Student: Which surface of the target does this binder cover?

Tutor: The target is a methylated-DNA--protein-cysteine methyltransferase from Desulfovibrionaceae. Two helices of a 65-residue minibinder cover a patch of its helices, strands and loops, where tryptophans and leucines lie among charged side chains and exposed backbone. All structures and outcomes here are computed, and none is an experimental measurement.

Student: The target sequence is: MTRSELLAYGPLALELTWDAGWLASIRPRWAQDGETSRIATAHGRALQEAFARYVAGERVTWPELPVDLAALPPFFRAVLTELARIPAGETLSYGELAARCGRPGAARAVGQAMARNPWPLVYPCHRVLAAGGRIGGYGPGLEMKRWLLGLEGKLPA

The starting binder is: MSKEEKKIAKIKKASKEFERMMNFLERLLEKAIESGDIEAIKRVAQLIKNMTIIFKQILEEILSE

Folding the sequences together gives this model.
Amino acid sequence: MTRSELLAYGPLALELTWDAGWLASIRPRWAQDGETSRIATAHGRALQEAFARYVAGERVTWPELPVDLAALPPFFRAVLTELARIPAGETLSYGELAARCGRPGAARAVGQAMARNPWPLVYPCHRVLAAGGRIGGYGPGLEMKRWLLGLEGKLPA
Amino acid sequence: MSKEEKKIAKIKKASKEFERMMNFLERLLEKAIESGDIEAIKRVAQLIKNMTIIFKQILEEILSE
């Protein structure tokens, strides 16, 4: 059974989708005027606390969340694992991330994997940029990518 | 809708988002000042600077389409 939660703070929101106790997805978006959180789980409450601090510009450690990484194909799992290691305020190129995954030269495959990232923000695909610091792609939208990088103090080209 | 009308619509949306972000940051700054939290004041001031730069980049990108 799927369930949803909404985390809202300031101008931003995260939509959480749950499936049988696993966090199936996170969708970052702009909050509507007056929109408030709708939280039903302990994980949702922990994530709300970190999210509020993040939107206020603090460095945060995301709580442990029940994401089913073991169910992912090995390369996709490797990409998400390396994404999680990129600190806020830092970025990698697609090629650099591919090399960290053990596949130098596989930048396109990294991009395809990141387009399918179910948990943006927590698995920070917005921190991966194209050559020369150009913005690149982002599933939640390029404007959202720029805003998230701005919150983290890294201004793309 | 014309290409120019689409650009203006995008600019209006981005401007509304920027206004909401700046109103939020102003409230954060007020709270930091009331609490005497110097580190929070510095952090919010830096966010204001960063978000203004981001907004300019977004506008430039739309205008160059």

How do they fit together?

Tutor: On the binder's first helix, Met21 meets target Pro11 and Trp147, and Phe24 covers target Tyr9, Gly10, Pro11 and Val55. The second helix runs from target Glu58 past Leu151 and Gly150 to Arg146. Each variant is compared with the incumbent, the best design so far.

Student: What happens with Asn50Ala/Gln57Glu, on the second helix?

Tutor: Computed binding goes down. Binder Asn50 hydrogen-bonds to the backbone of target Gly150, and binder Gln57 to target Arg146 and the Pro156 backbone. Alanine hardly reaches the target, and glutamate only rests against that proline. Losing these bonds probably costs something, though the two effects aren't separated.

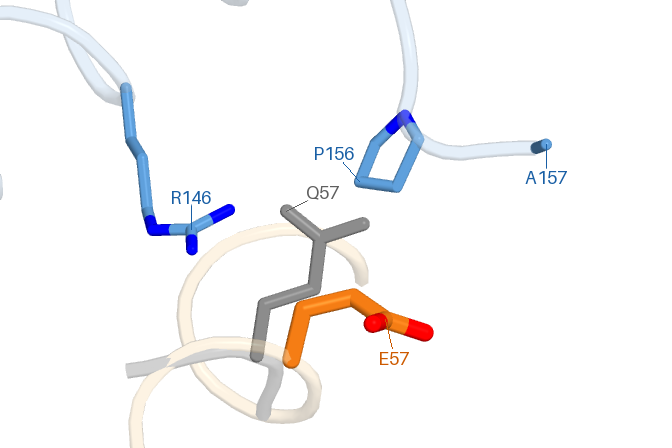
Gln57Glu beside target Arg146, Pro156 and Ala157, with the old side chain gray, the new one orange and target residues blue. Each close-up shows one of several predicted models, with close polar atoms joined by dashes; the text follows the consensus of the predictions, so the two can differ.

Student: And Asn50His/Ile54Arg?

Tutor: It is predicted to bind far worse. Binder Ile54 nestles among target Arg146, Trp147, Gly150 and Leu155, whereas arginine only grazes target Glu143. The binder shifts, its histidine bonds to that glutamate instead of the target backbone, and its Glu17 leaves target Trp30. A long, charged side chain may fit poorly in the isoleucine's niche.

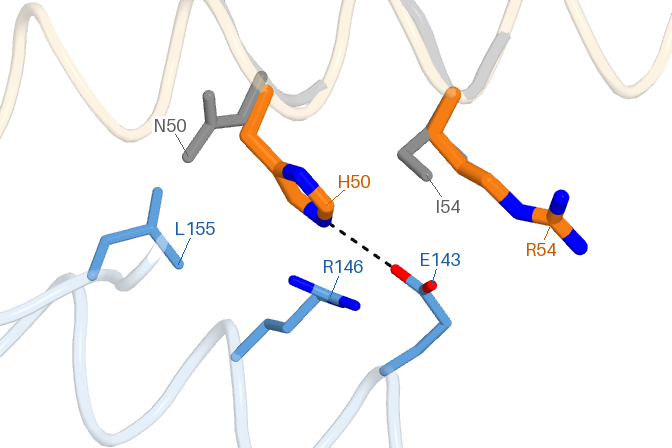
Asn50His/Ile54Arg near target Glu143, Arg146 and Leu155, with the old binder laid onto the new pose.

Student: What about Phe24Met/Asn50Gln, one substitution on each helix?

Tutor: The calculation strongly disfavors it. It yields no reliable placement of the binder, so the new contacts are unknown. Removing the aromatic ring beside target Pro11 could be responsible, as could lengthening the amide side chain that bonds to target Gly150.

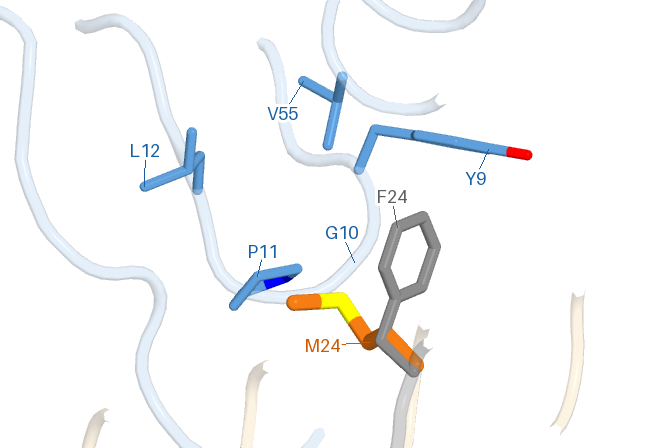
Phe24Met near target Tyr9, Pro11 and Val55, with the variant laid onto the earlier design's pose.

Student: What does Asn50Glu do alone?

Tutor: It is predicted to be severely damaging. Glutamate merely brushes target Gly150, Gly153 and Leu155, the backbone hydrogen bond disappears, and binder Ile54 loses touch with target Gly150. Asparagine can donate a hydrogen bond to a backbone carbonyl and a carboxylate cannot, so this spot seems to suit a short, neutral donor.

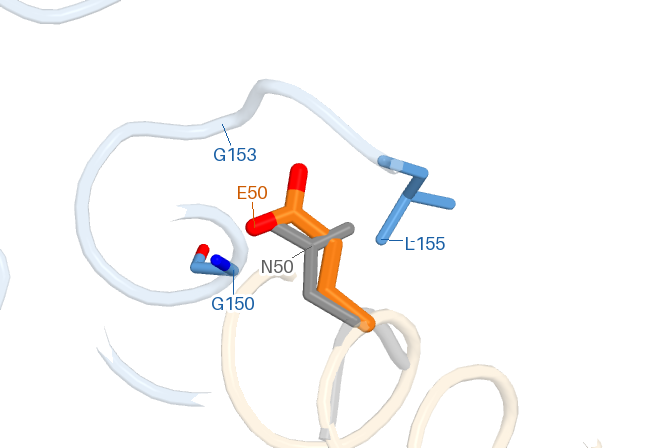
Asn50Glu beside target Gly150, Gly153 and Leu155.

Student: How does Glu17Pro fare, on the first helix?

Tutor: It is predicted to be tolerated, with no real gain, so the starting design remains the incumbent. Proline keeps contact with target Trp30 but gives up the hydrogen bond to it. It also removes a negative charge near target Glu143, and these effects may offset each other.

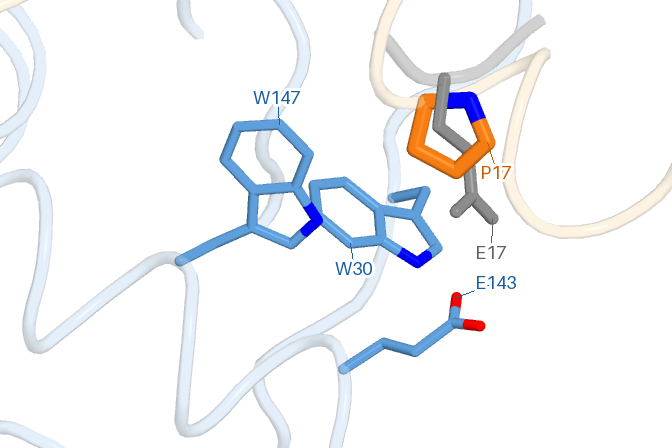
Glu17Pro with target Trp30, Glu143 and Trp147.

Student: And Ile54Val/Glu61Asp, which shortens two side chains on the second helix?

Tutor: This pair is predicted to improve binding and becomes the incumbent. Valine stays against target Arg146 and Trp147 while letting go of Gly150 and Leu155, and aspartate preserves the salt bridge to that arginine. Binder Leu47 gains contact with target Ala56, and binder Gln57 settles against target Arg146. Shorter side chains may let the helix seat better, but neither substitution can be credited alone.

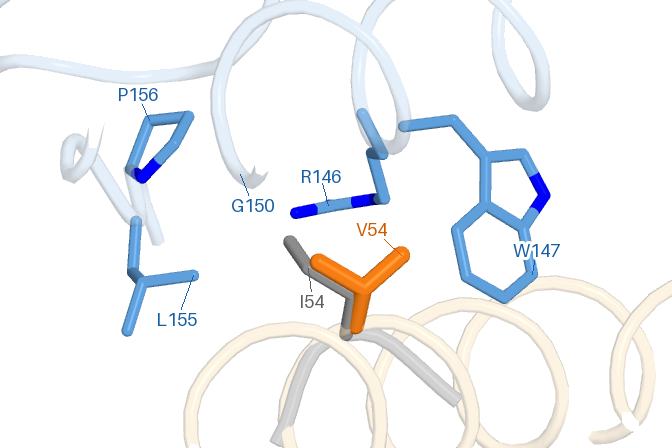
Ile54Val among target Arg146, Trp147, Gly150 and Leu155.

Student: On that background, what does Phe24Gly/Met51Trp do?

Tutor: Computed binding drops sharply, and no trustworthy pose emerges. Glycine removes the ring covering target Pro11 and tends to loosen helices. Tryptophan may be too bulky where binder Met51 fits against target Trp147, Gly150 and Leu151. Either could explain the loss.

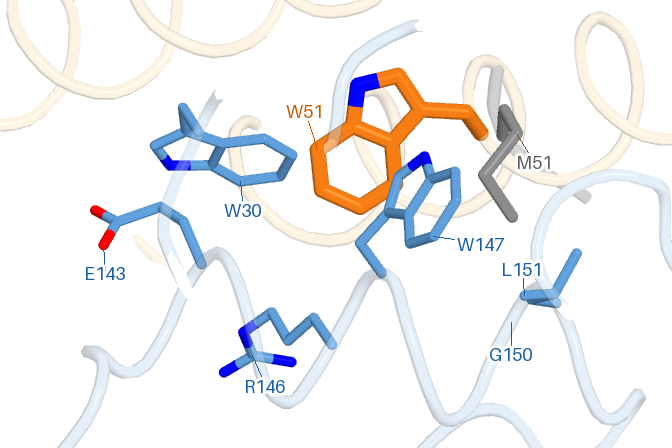
Met51Trp with target residues including Trp147, Gly150 and Leu151.

Student: What about Glu17Leu/Leu47Glu?

Tutor: That variant is disfavored by the calculation. The new leucine lies against target Trp30 and Trp147. At binder position 47, glutamate keeps target Leu151 but trades close contact with target Ala56 and Gly57 for a hydrogen bond to the latter's backbone. Putting a charge in this largely nonpolar spot may cost more than the bond returns.

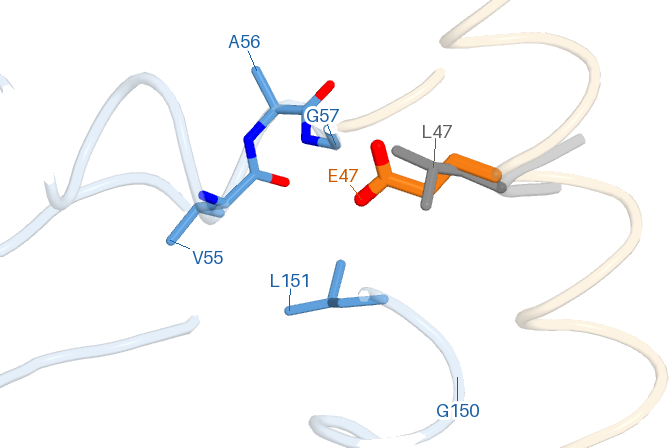
Leu47Glu near target Ala56, Gly57 and Leu151.

Student: And two alanines, Arg20Ala/Val54Ala?

Tutor: Computed binding is about level, and the incumbent stays. Binder position 20 loses its salt bridge to target Asp33 and its bond to the target Ala31 backbone, while position 54 retains only target Trp147. Binder Phe55 gains contact with that tryptophan as Met21 loses it. Even binder Asn50 swaps its hydrogen bond for simple contact. The contacts don't explain why so much is tolerated.

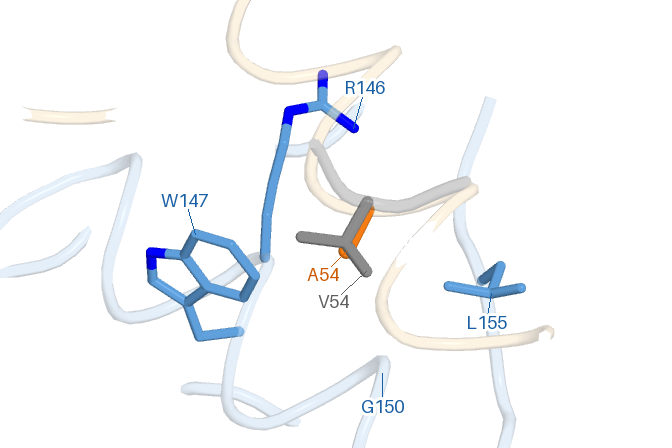
Val54Ala beside target Arg146, Trp147, Gly150 and Leu155.

Student: What does the charge reversal Glu17Arg do?

Tutor: It is predicted to be advantageous and is carried forward with Val54 and Asp61. Where glutamate puts a like charge near target Glu143, arginine forms a salt bridge and lies along target Trp30 and Trp147. This apparently outweighs losing the hydrogen bond to target Trp30 and the contacts of binder Phe18 and Ile58 with target Trp147. Since proline removes the negative charge without a gain, the new interactions probably matter.

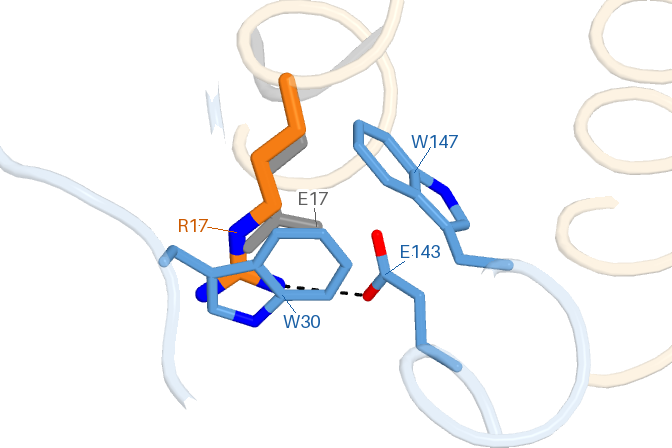
Glu17Arg with target Trp30, Glu143 and Trp147.

Student: How does Gln57Tyr compare with this new incumbent?

Tutor: It is predicted to bind about equally well and isn't kept. Tyrosine leans on target Arg146 and Pro156 without glutamine's hydrogen bonds, and binder Asp61 adds close contact with that arginine. Surface contact may make up for the missing bonds.

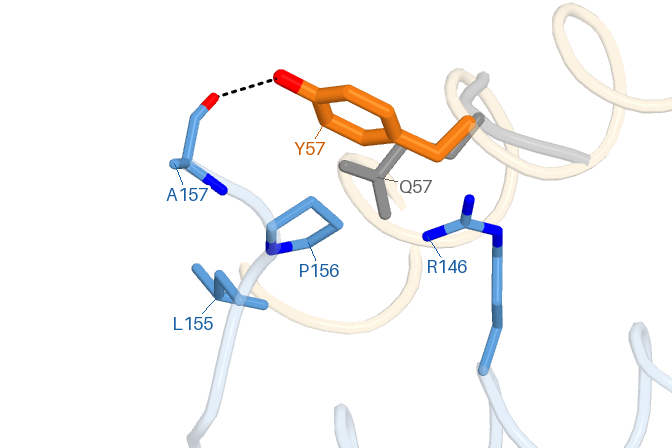
Gln57Tyr near target Arg146, Leu155 and Pro156.

Student: And Leu47Phe?

Tutor: This substitution is predicted to impair binding. The ring keeps leucine's partners and adds target Val55, but its neighbors pay. Binder Arg43 loses its bond to the target Ala56 backbone and its salt bridge with target Glu58, while binder Met51 loses target Leu151. The extra bulk seems to displace more useful interactions than it adds.

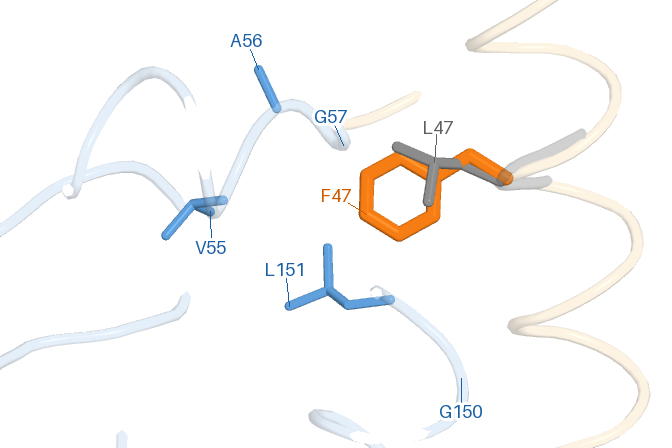
Leu47Phe among target Val55, Ala56, Gly57 and Leu151.

Student: What happens with Arg17Ile/Met21Leu?

Tutor: It is predicted to bind worse. Isoleucine touches both target tryptophans but cannot pair with target Glu143, while leucine keeps methionine's partners, target Pro11 and Trp147. Further away, binder Gln57 loses its hydrogen bonds. The missing salt bridge is a plausible cause, although Met21Leu may contribute.

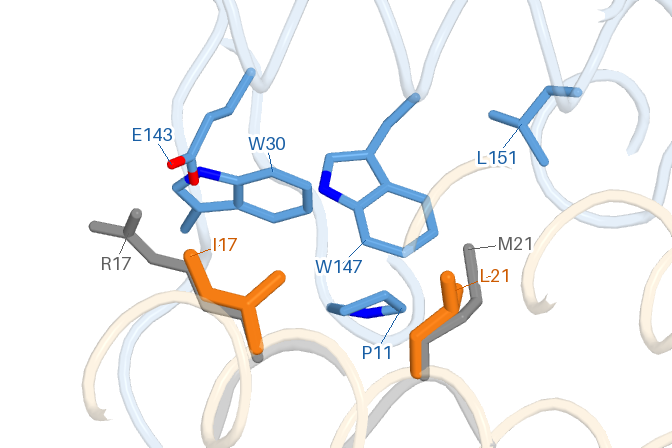
Arg17Ile/Met21Leu with target Pro11, Trp30, Glu143 and Trp147.

Student: What about Arg43Val/Asp61Tyr, at opposite ends of the second helix's contact face?

Tutor: Computed binding goes down steeply. Valine touches only target Gly57, giving up arginine's links to target Ala56 and Glu58. Tyrosine abandons the salt bridge with target Arg146 and just skims target Leu142. The helix thus loses a charge pair at each end, which suggests that one or both help hold it in place.

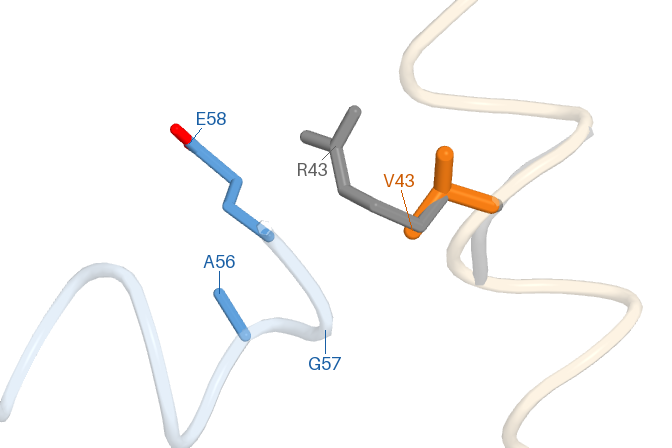
Arg43Val beside target Ala56, Gly57 and Glu58.

Student: And Gln57Ala by itself?

Tutor: The calculation finds little difference, so glutamine stays. Alanine still touches target Arg146 and Pro156, and binder Ile53 moves its contact from target Leu155 to Pro156. As with tyrosine, the hydrogen bonds at this position appear dispensable.

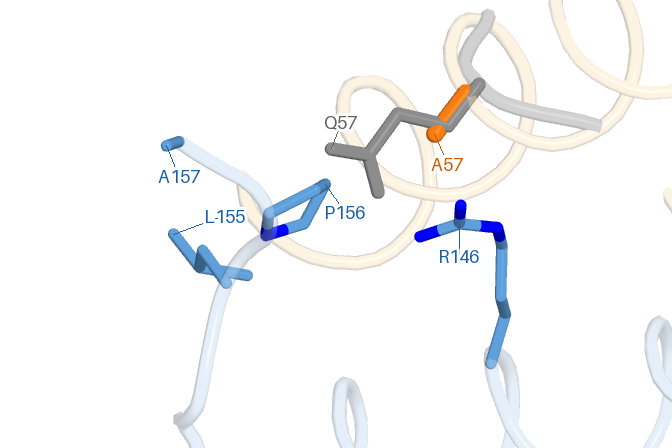
Gln57Ala near target Arg146, Leu155 and Pro156.

Student: How does Arg17His/Gln57Phe do?

Tutor: The pair is predicted to be tolerated, without displacing the incumbent. Histidine hydrogen-bonds to target Trp30 and Glu143, and binder Phe18 and Ile58 regain target Trp147, which together may stand in for the salt bridge. Phenylalanine rests on target Arg146 and Pro156, much as tyrosine does.

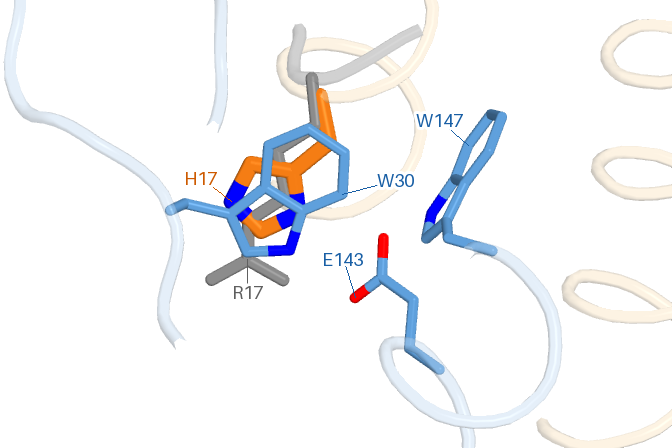
Arg17His with target Trp30, Glu143 and Trp147.

Student: And Arg17Phe/Asp61Met?

Tutor: It is heavily disfavored by the calculation. Phenylalanine keeps only target Trp30, and methionine meets target Leu142 in place of Arg146. The salt bridges to target Glu143 and Arg146 both vanish, and nonpolar contact appears to be a poor replacement, though each substitution's share is unknown.

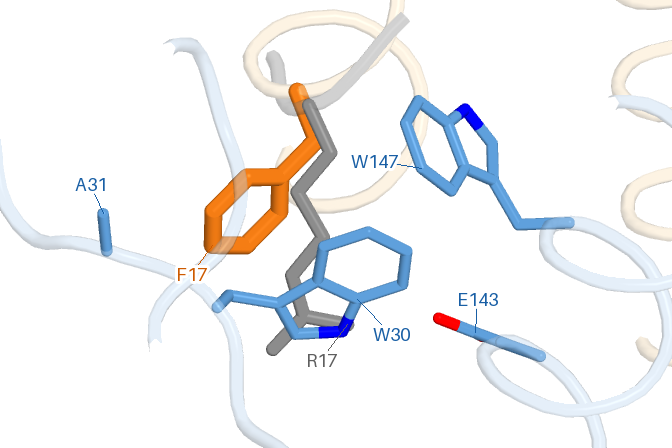
Arg17Phe beside target Trp30, Ala31, Glu143 and Trp147.

Student: What does Lys49Ile/Gln57Tyr do?

Tutor: Computed binding is essentially unchanged, and neither substitution is kept. Binder position 49 has no consistent contact with the target as lysine or isoleucine. Tyrosine again lies against target Arg146 and Pro156, so the outcome matches that of Gln57Tyr alone.

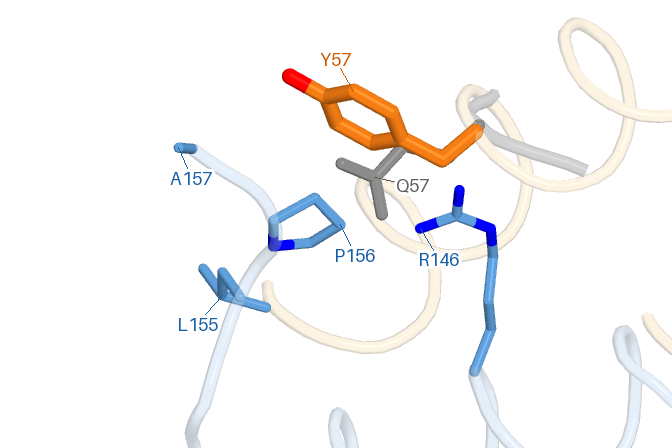
Gln57Tyr with target Arg146, Leu155, Pro156 and Ala157.

Student: Which design comes out best overall?

Tutor: The one carrying Glu17Arg/Ile54Val/Glu61Asp. It is predicted to bind better than the start, with a confidently modelled interface. Its sequence is: MSKEEKKIAKIKKASKRFERMMNFLERLLEKAIESGDIEAIKRVAQLIKNMTIVFKQILEDILSE

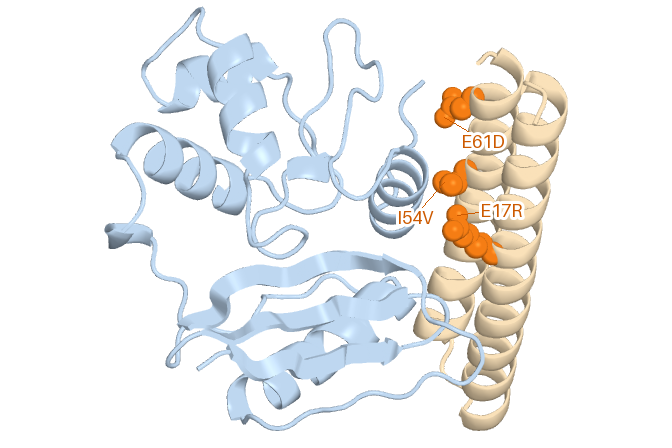
The whole final complex, with the target pale blue, the binder pale orange and side chains that differ from the start as orange spheres.

Student: So what does this target want from a binder?

Tutor: The predictions favor a closely fitted nonpolar center. Binder Met21, Phe24, Leu47, Met51 and Val54 cover the surface around target Pro11, Trp147 and Leu151. Leucine is preferred to phenylalanine at 47, and a small nonpolar side chain suits 54. Variants putting a charge at either position, or replacing Phe24 or Met51, are disfavored, although that evidence comes from paired substitutions.

Around the center, they favor complementary charges: binder Arg17 for target Glu143, binder Arg43 for target Glu58, and an acidic residue at binder position 61 for target Arg146. A hydrogen-bonding histidine appears acceptable at 17, whereas variants replacing these charged partners with hydrophobic side chains are predicted to bind worse. Binder Asn50, facing the backbone of target Gly150, is best kept: every variant replacing it is disfavored, and glutamate alone is enough for a large predicted loss. The calculations leave more freedom at binder positions 20, 49 and 57, so a hydrogen bond or salt bridge in a model does not always mark a residue that must stay.